Q: What surface of the target does the binder cover?

A: The target is an SCP2 sterol-binding domain-containing protein from a Candidatus Bathyarchaeota archaeon. The modelled site lies near its C-terminal end, across parts of two helices and the strand and loops beside them. Every structure and ranking here is a prediction of the interface, with no experiment behind it.

Q: The target sequence is: MSDPFSILKENLEGNLDRITPVIKGWSKVFQFKVSDGEPFYIEFKNDKATVVKGEHKSPIATLIIKKEDLVKIIRGELDANQAFFKGVLKISGNILETLNLKKVLDTLRK

The starting design, an 82-residue minibinder, is: SPVEEAEQALKNLREYAEELEENGLEFDEEFKEELMRAVDESGWSDEDKELFRRLLEELHRPNIDPSRVVDRYMREFRRRNQ

Computed backbone of the complex, before any changes:
Amino acid sequence: MSDPFSILKENLEGNLDRITPVIKGWSKVFQFKVSDGEPFYIEFKNDKATVVKGEHKSPIATLIIKKEDLVKIIRGELDANQAFFKGVLKISGNILETLNLKKVLDTLRK
Amino acid sequence: SPVEEAEQALKNLREYAEELEENGLEFDEEFKEELMRAVDESGWSDEDKELFRRLLEELHRPNIDPSRVVDRYMREFRRRNQ
């Protein structure tokens, strides 16, 4: 089973030129609490994205999900809105900001 | 089952309404449209889909109490599915 932290780290940090137009001017932290894995967060700052293990003190939103389901969302195999609607993905904090995160992930899939 | 899925969706929307209130946020039109699509693609009854569409439109209105709106639709849903 692939590790969602490693997948996101490689995809985001390895493709900055593709996502820079989308994340320009952002100062946002998205926390992932993986219920069967280690927590990590994505920090969008200085027109860059970094993926860091651990918990951030002040994320704009927190996404709570199982490892397998998160991998499916990253790969586009599970729609994030359907996952949220059905309770597979739980979100706390500024849930509206997760639409911005979705745009970044969608950009990388295409 | 479709009824159980719809009930769970209402519970998830109730939690979301609480997050909006705690964070001083309003229900966004873009998010409404995404949720409308999810409702349209569901296997729920036409009656349950219509209930959710009305709920989502009301959550988008200005000057509303999101938690009270969701609670009202939850009561309507439960009355119909007794």

Each step makes substitutions in the working design, the best binder so far. What does L25V do?

A: L25 is a loop residue with no assignable partner, since the starting design has no reliable placement on the target. The variant ranks worse. It is also unplaced, so contacts offer no explanation.

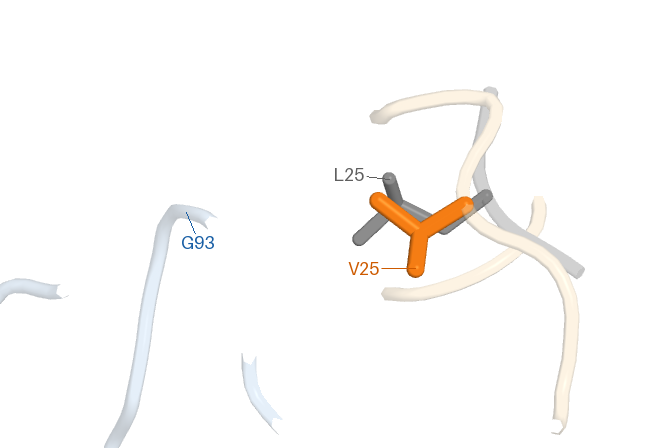
L25V near target G93, with the old side chain gray, the new one orange and target residues blue. Dashes in these pictures mark polar contacts in a single prediction; the description keeps to bonds found in a majority of the models.

Q: What about N12E/E19I, in the binder's first helix?

A: Neither original residue has a defined contact. The pair underperforms in silico. It moves a negative charge and adds a hydrophobic side chain, but no dependable pose emerges to show which matters.

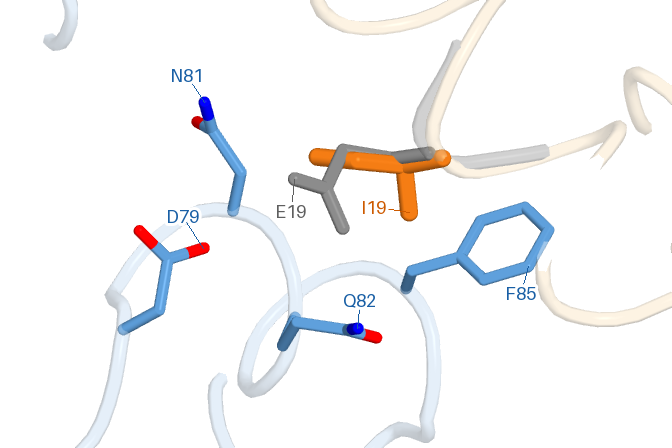
E19I with target D79, N81, Q82 and F85.

Q: And E41L, in the second helix?

A: E41 likewise has no known partner. The ranking stays about level. Trading its charge for a hydrocarbon leaves the placement unresolved, and the starting sequence remains the working design.

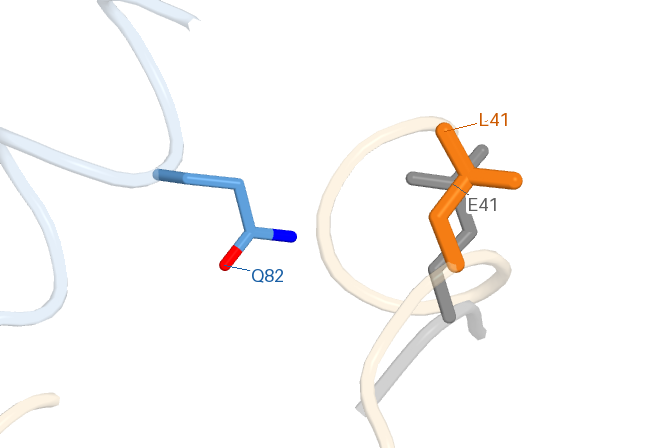
E41L beside target Q82.

Q: How does D28T/E34S fare?

A: It removes two acids with no established contacts, one in a loop and one in the second helix. It ranks far better and becomes the working design. A pose now appears: T28 grazes target L96, while S34 hydrogen-bonds to target N81, including through the backbone. A short polar side chain may let the helix approach more closely than glutamate does, though the two substitutions share the credit.

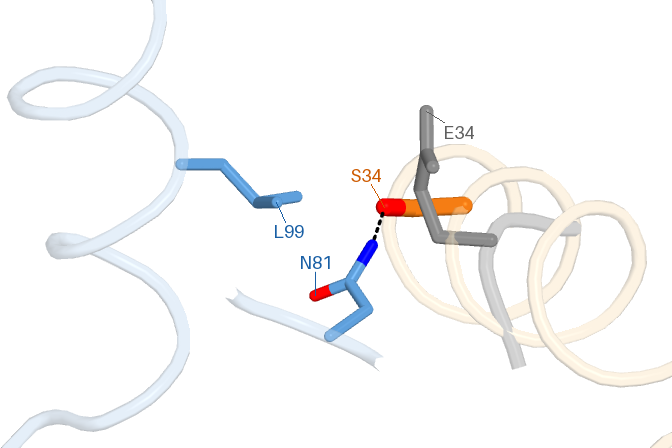
E34S with target N81 and L99.

Q: What happens with E19T/T28R/F31R/L35F?

A: E19 lies against target S92 and hydrogen-bonds to the backbone of target G93. T28 grazes target L96, F31 rests on target I95, L96 and L99, and L35 meets target N81 and F85. The variant ranks worse.

The binder shifts. T19 moves to target N81 and Q82, R28 brushes target F85, and F35 meets target F84 and I95. R31 lies against target F84 and F85 and hydrogen-bonds to their backbone, while binder Y16 loses target I95. The new bonds may not repay the loss of an aromatic ring from a hydrophobic patch, but no substitution is isolated.

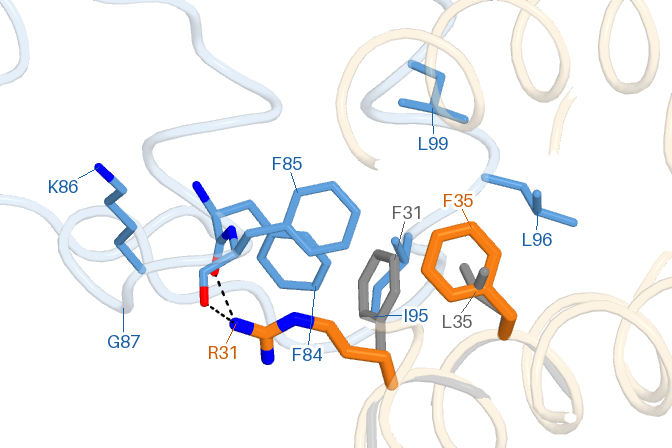
F31R and L35F with target F84, F85, I95, L96 and L99.

Q: What comes of A9D/A38H?

A: Both alanines touch target F85, and A9 also forms a backbone-to-backbone hydrogen bond with it. A38 additionally contacts target N81 and Q82, with a backbone hydrogen bond to the latter. The pair underperforms by a wide margin in silico, and the pose becomes uncertain. Larger, polar side chains probably fit poorly where the helices come so close to the target.

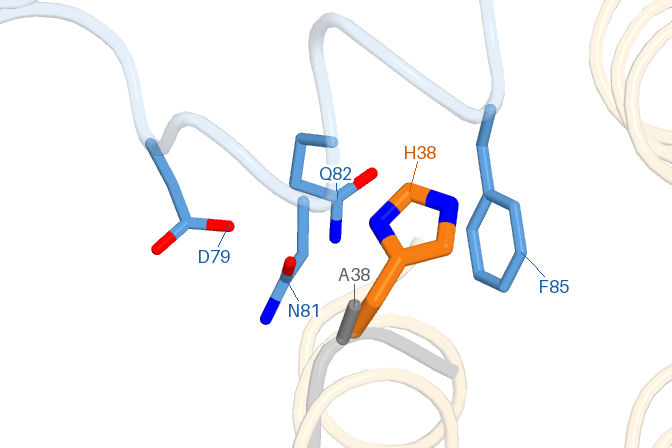
A38H with target D79, N81, Q82 and F85.

Q: And N23D/T28F?

A: N23, in the first helix, sits against target G93, and T28 is only just in reach of target L96. This ranks far worse. Neither replacement keeps a consistent contact, although binder F31 picks up target F84. The added charge or the bulky ring may disturb this edge of the interface.

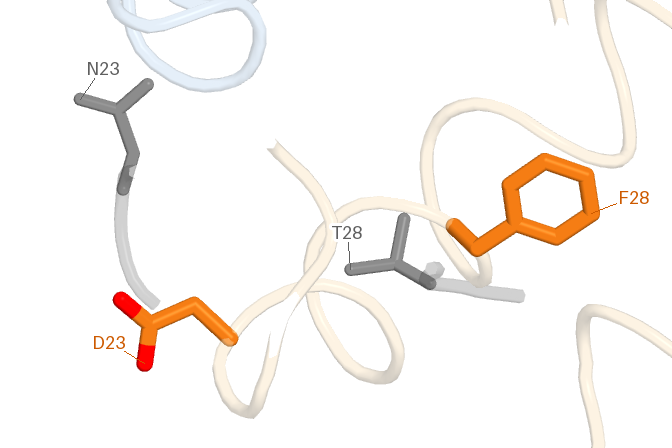
N23D and T28F, with no target residue close enough to draw.

Q: Where does L13W/L25H lead?

A: L13 touches target F85, and L25 touches target N94. The result ranks far worse, without a trustworthy pose. Tryptophan may be too large for the space beside the target's ring, although histidine in the loop could also contribute.

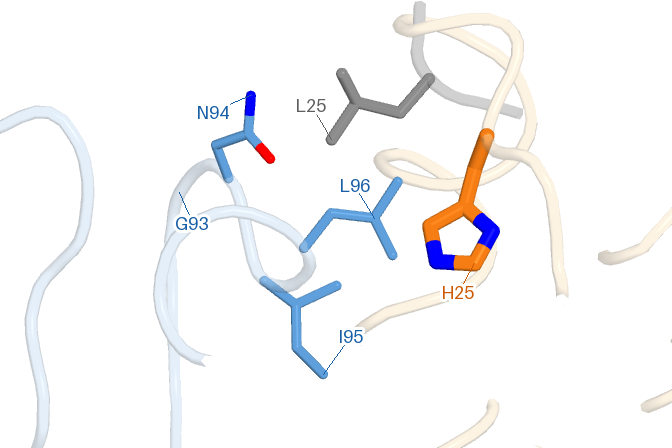
L25H with target G93, N94, I95 and L96.

Q: What does E30Q do?

A: E30, in the second helix, leans on target L99 and forms a salt bridge with target K103. The substitution underperforms in silico. Q30 keeps the L99 contact but loses the salt bridge. Glutamine is nearly the same shape as glutamate, so the missing charge is the likely cost in this pose.

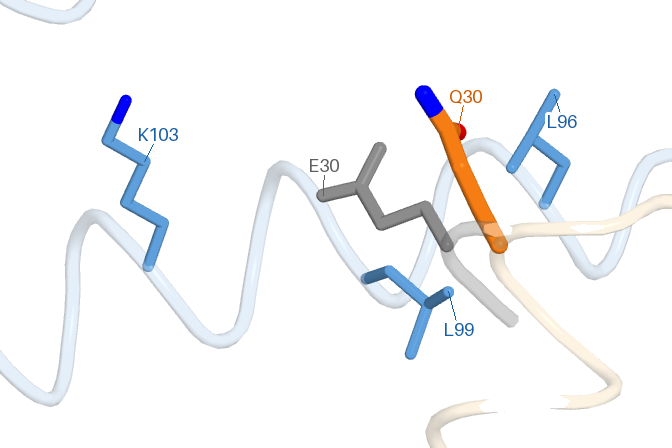
E30Q with target L96, L99 and K103.

Q: How about E5I/A9M/N23R/L25Q?

A: E5 skims target K86 and A9 sits tight against target F85, while N23 and L25 meet target G93 and N94, respectively. The set ranks far worse. No placement is dependable. Crowding by methionine at position 9 is plausible, but the other substitutions cloud the cause.

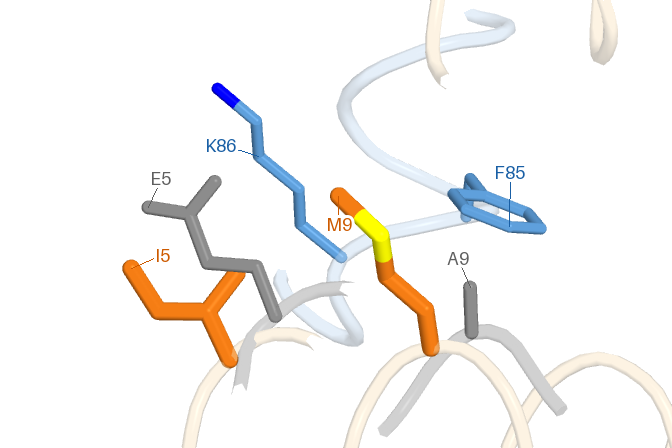
A9M and E5I with target F85 and K86.

Q: And Y16L/E19G/N23D/A38R?

A: Y16 covers target F84 and I95, E19 engages target S92 and G93, N23 also meets G93, and A38 nestles against target N81, Q82 and F85. In silico, this underperforms heavily. The model cannot settle on a pose. Losing the aromatic surface, loosening a helix with glycine and forcing arginine into a close contact could each be responsible.

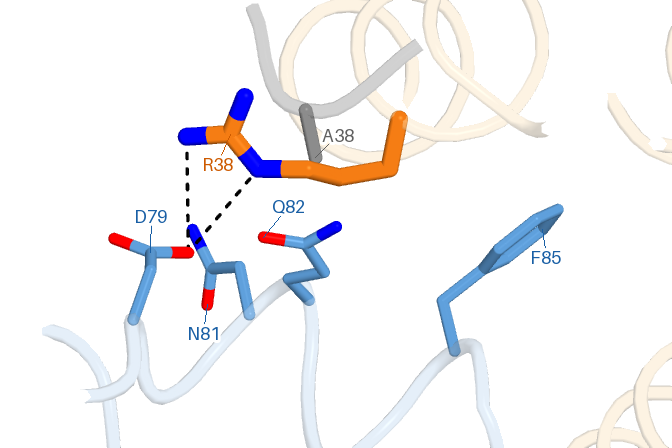
A38R with target D79, N81, Q82 and F85.

Q: What does E19A do alone?

A: It gives up the glutamate's contact with target S92 and its hydrogen bond to the G93 backbone. It outperforms the working design in silico by a large margin and takes its place.

A19 now touches target L96. Elsewhere, binder L13 loses target F85, Y16 loses target I95, and S34 loses a hydrogen bond to target N81, so the gain is no simple sum of contacts. Alanine favors a helix and is small and nonpolar, which may let the binder settle against the leucine. Isoleucine, threonine and glycine are poorer helix formers, though each is tried here only alongside other substitutions.

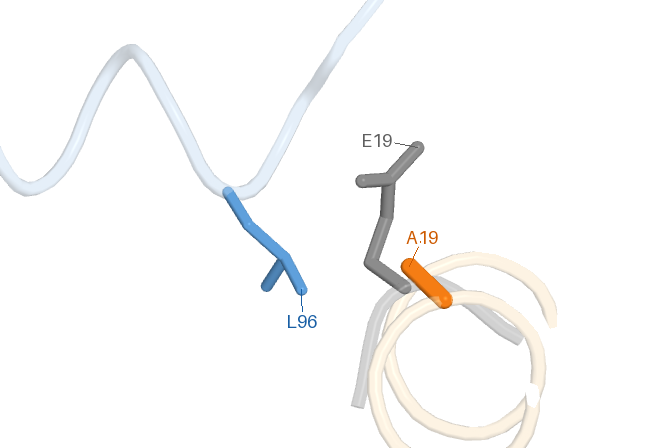
E19A beside target L96.

Q: What about A9L?

A: A9 still rests against target F85. Leucine ranks far worse, and the pose is no longer reliable. Since nothing else changes and leucine is also nonpolar and comfortable in a helix, size is the likely problem. That fits the results with aspartate and methionine here.

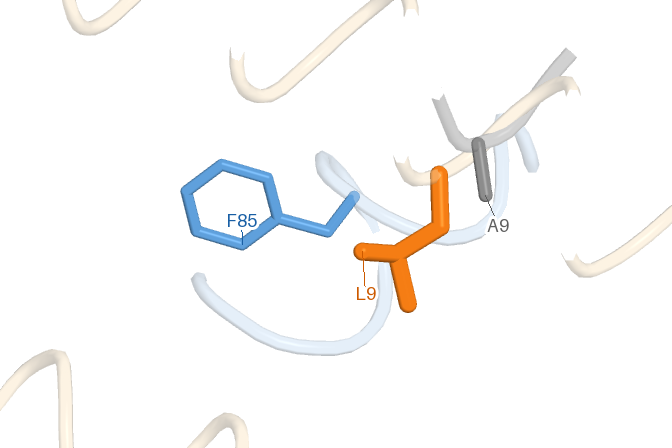
A9L beside target F85.

Q: How does E33D/I64R compare?

A: Neither E33, in the second helix, nor I64, in a loop, makes lasting contact with the target. The ranking is essentially unchanged, and the pair is not kept. The replacements also stay clear of the target, which probably explains the tolerance. Binder Y16 regains target I95 without evident benefit.

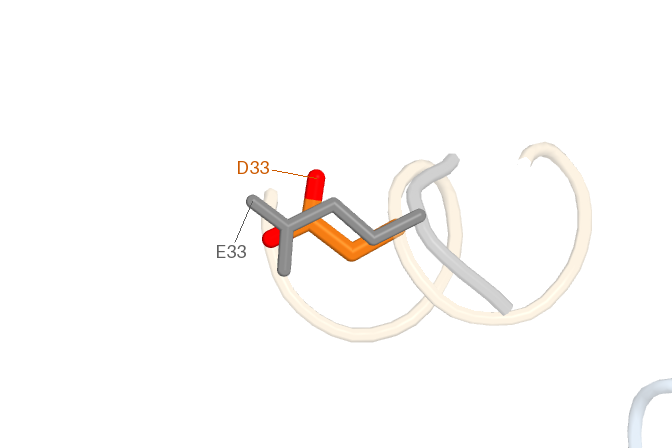
E33D, with no target residue near enough to draw.

Q: What follows from N23D/S34L?

A: N23 now contacts target L96. S34 hydrogen-bonds to target D79 and has a backbone hydrogen bond to target Q82. The variant ranks far worse and has no convincing pose. Leucine cannot replace serine's hydroxyl, and aspartate would put a charge beside a hydrophobic residue. Either may hurt; N23D also appears in two earlier steps that rank far worse, but never alone.

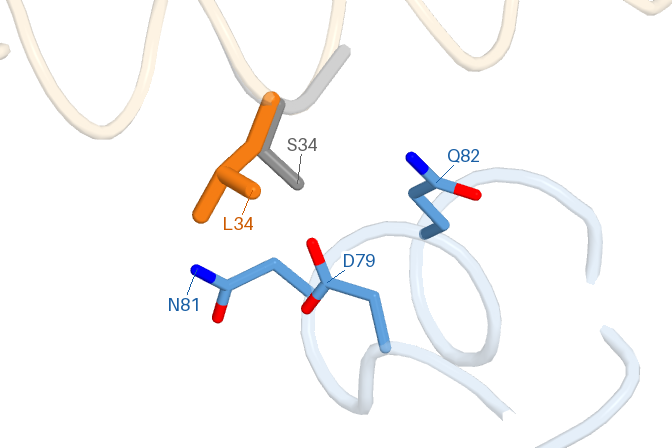
S34L with target D79, N81 and Q82.

Q: And Q8E/E15R/L25V/P62I?

A: Q8, in the first helix, and P62, in the third, have no regular target partners. E15 lies on target I95, and L25 just reaches target L96. The combination ranks better and becomes the working design.

R15 keeps the I95 contact and adds a hydrogen bond to the backbone of target I91. V25 sits more firmly on target L96, E8 brushes target F85, K86, G87 and K90, and I62 stays away. Binder L13 recovers target F85, while Y16 loses target F84. Arginine can donate a hydrogen bond to a backbone carbonyl, as glutamate cannot, which may help, but the gain belongs to the group. L25V ranks worse in the starting design, so its effect may depend on context.

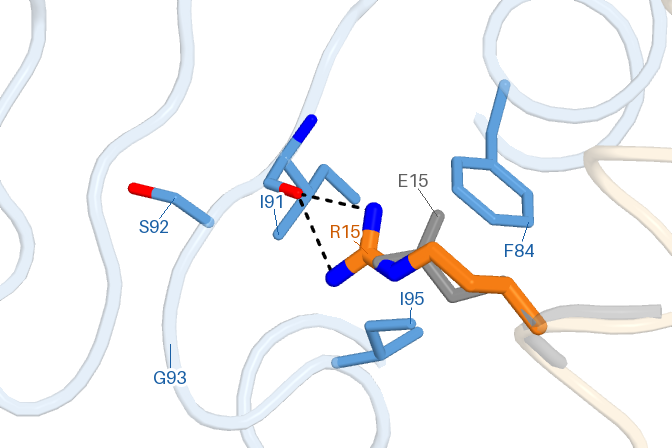
E15R with target F84, I91, S92, G93 and I95.

Q: What is the effect of L13H/L20I?

A: These first-helix leucines contact target F85 and L96, respectively. Replacing them underperforms sharply in silico and leaves the placement in doubt. Histidine brings polarity to a hydrophobic contact, while isoleucine branches closer to the backbone and may fit less well. Their effects cannot be separated.

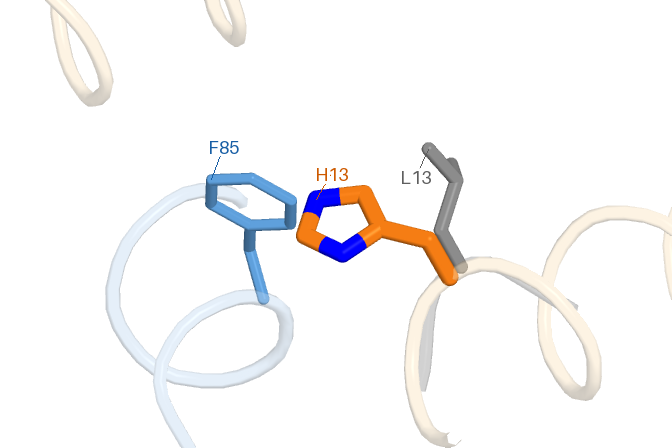
L13H beside target F85.

Q: How about A9T/V25G/F31W/L35Q?

A: A9 and L35 both touch target F85, V25 touches target L96, and F31 now lies against target N81. This ranks far worse, with no secure pose. Position 9 grows again, position 31 gains bulk, and positions 25 and 35 lose hydrophobic surface. Any of these might upset the fit.

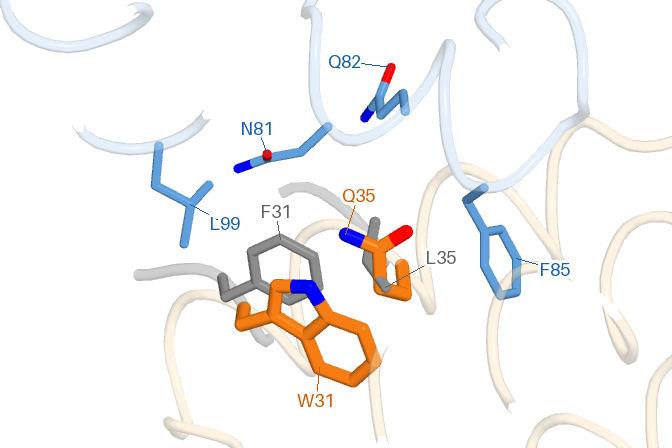
L35Q and F31W with target N81, Q82, F85 and L99.

Q: And A9I/R15L/F31L/F52A?

A: A9 and third-helix F52 contact target F85, R15 engages target I91 and I95, and F31 meets target N81. The variant underperforms greatly in silico. Its pose is unresolved. Besides enlarging position 9, it removes arginine's hydrogen-bonding group and two aromatic rings, so several causes are possible.

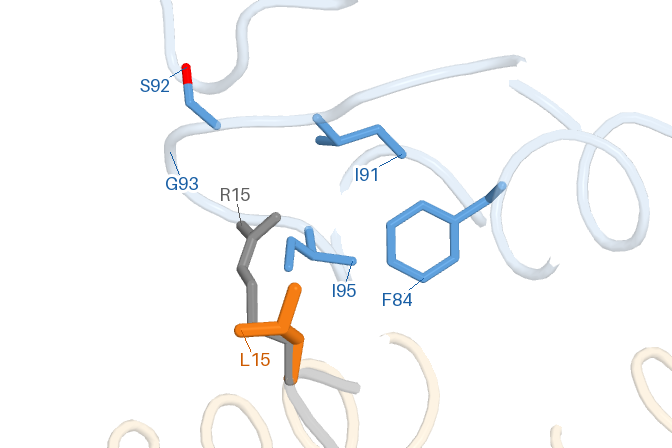
R15L with target F84, I91, S92, G93 and I95.

Q: Which design comes out best overall?

A: The one carrying Q8E/E15R/E19A/L25V/D28T/E34S/P62I, which ranks far better than the start and has a confidently predicted interface.

Its sequence is: SPVEEAEEALKNLRRYAEALEENGVEFTEEFKESLMRAVDESGWSDEDKELFRRLLEELHRINIDPSRVVDRYMREFRRRNQ

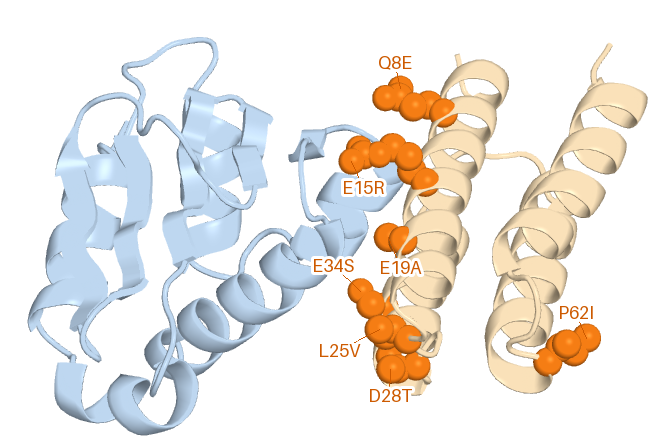
The final complex, with the target pale blue, the binder pale orange and side chains that differ from the start as orange spheres.

Q: What does this target want from a binder?

A: The predictions favor nonpolar cover for two patches. Target F85 is surrounded by binder A9, L13, L35, A38, V39, W44 and F52. Target L96 is met by binder Y16, A19, L20, N23 and V25, with the tyrosine also reaching target I95 and L99. The clearest single-substitution evidence is for alanine at positions 9 and 19.

Around those patches, the favored design supplies hydrogen bonds: N12 to the backbone of target F84 and F85, R15 to the backbone of target I91, and the small, polar S34 to target D79 and Q82. F31 rests on target N81. An acid at position 30 is preferred to glutamine, although its salt bridge with target K103 belongs to an earlier pose.

The predictions argue against enlarging position 9 or restoring glutamate at 19. More tentatively, since these substitutions come in groups, they disfavor bulk at 34 and 38, aspartate at 23, and polar or oversized replacements for the leucines around target F85.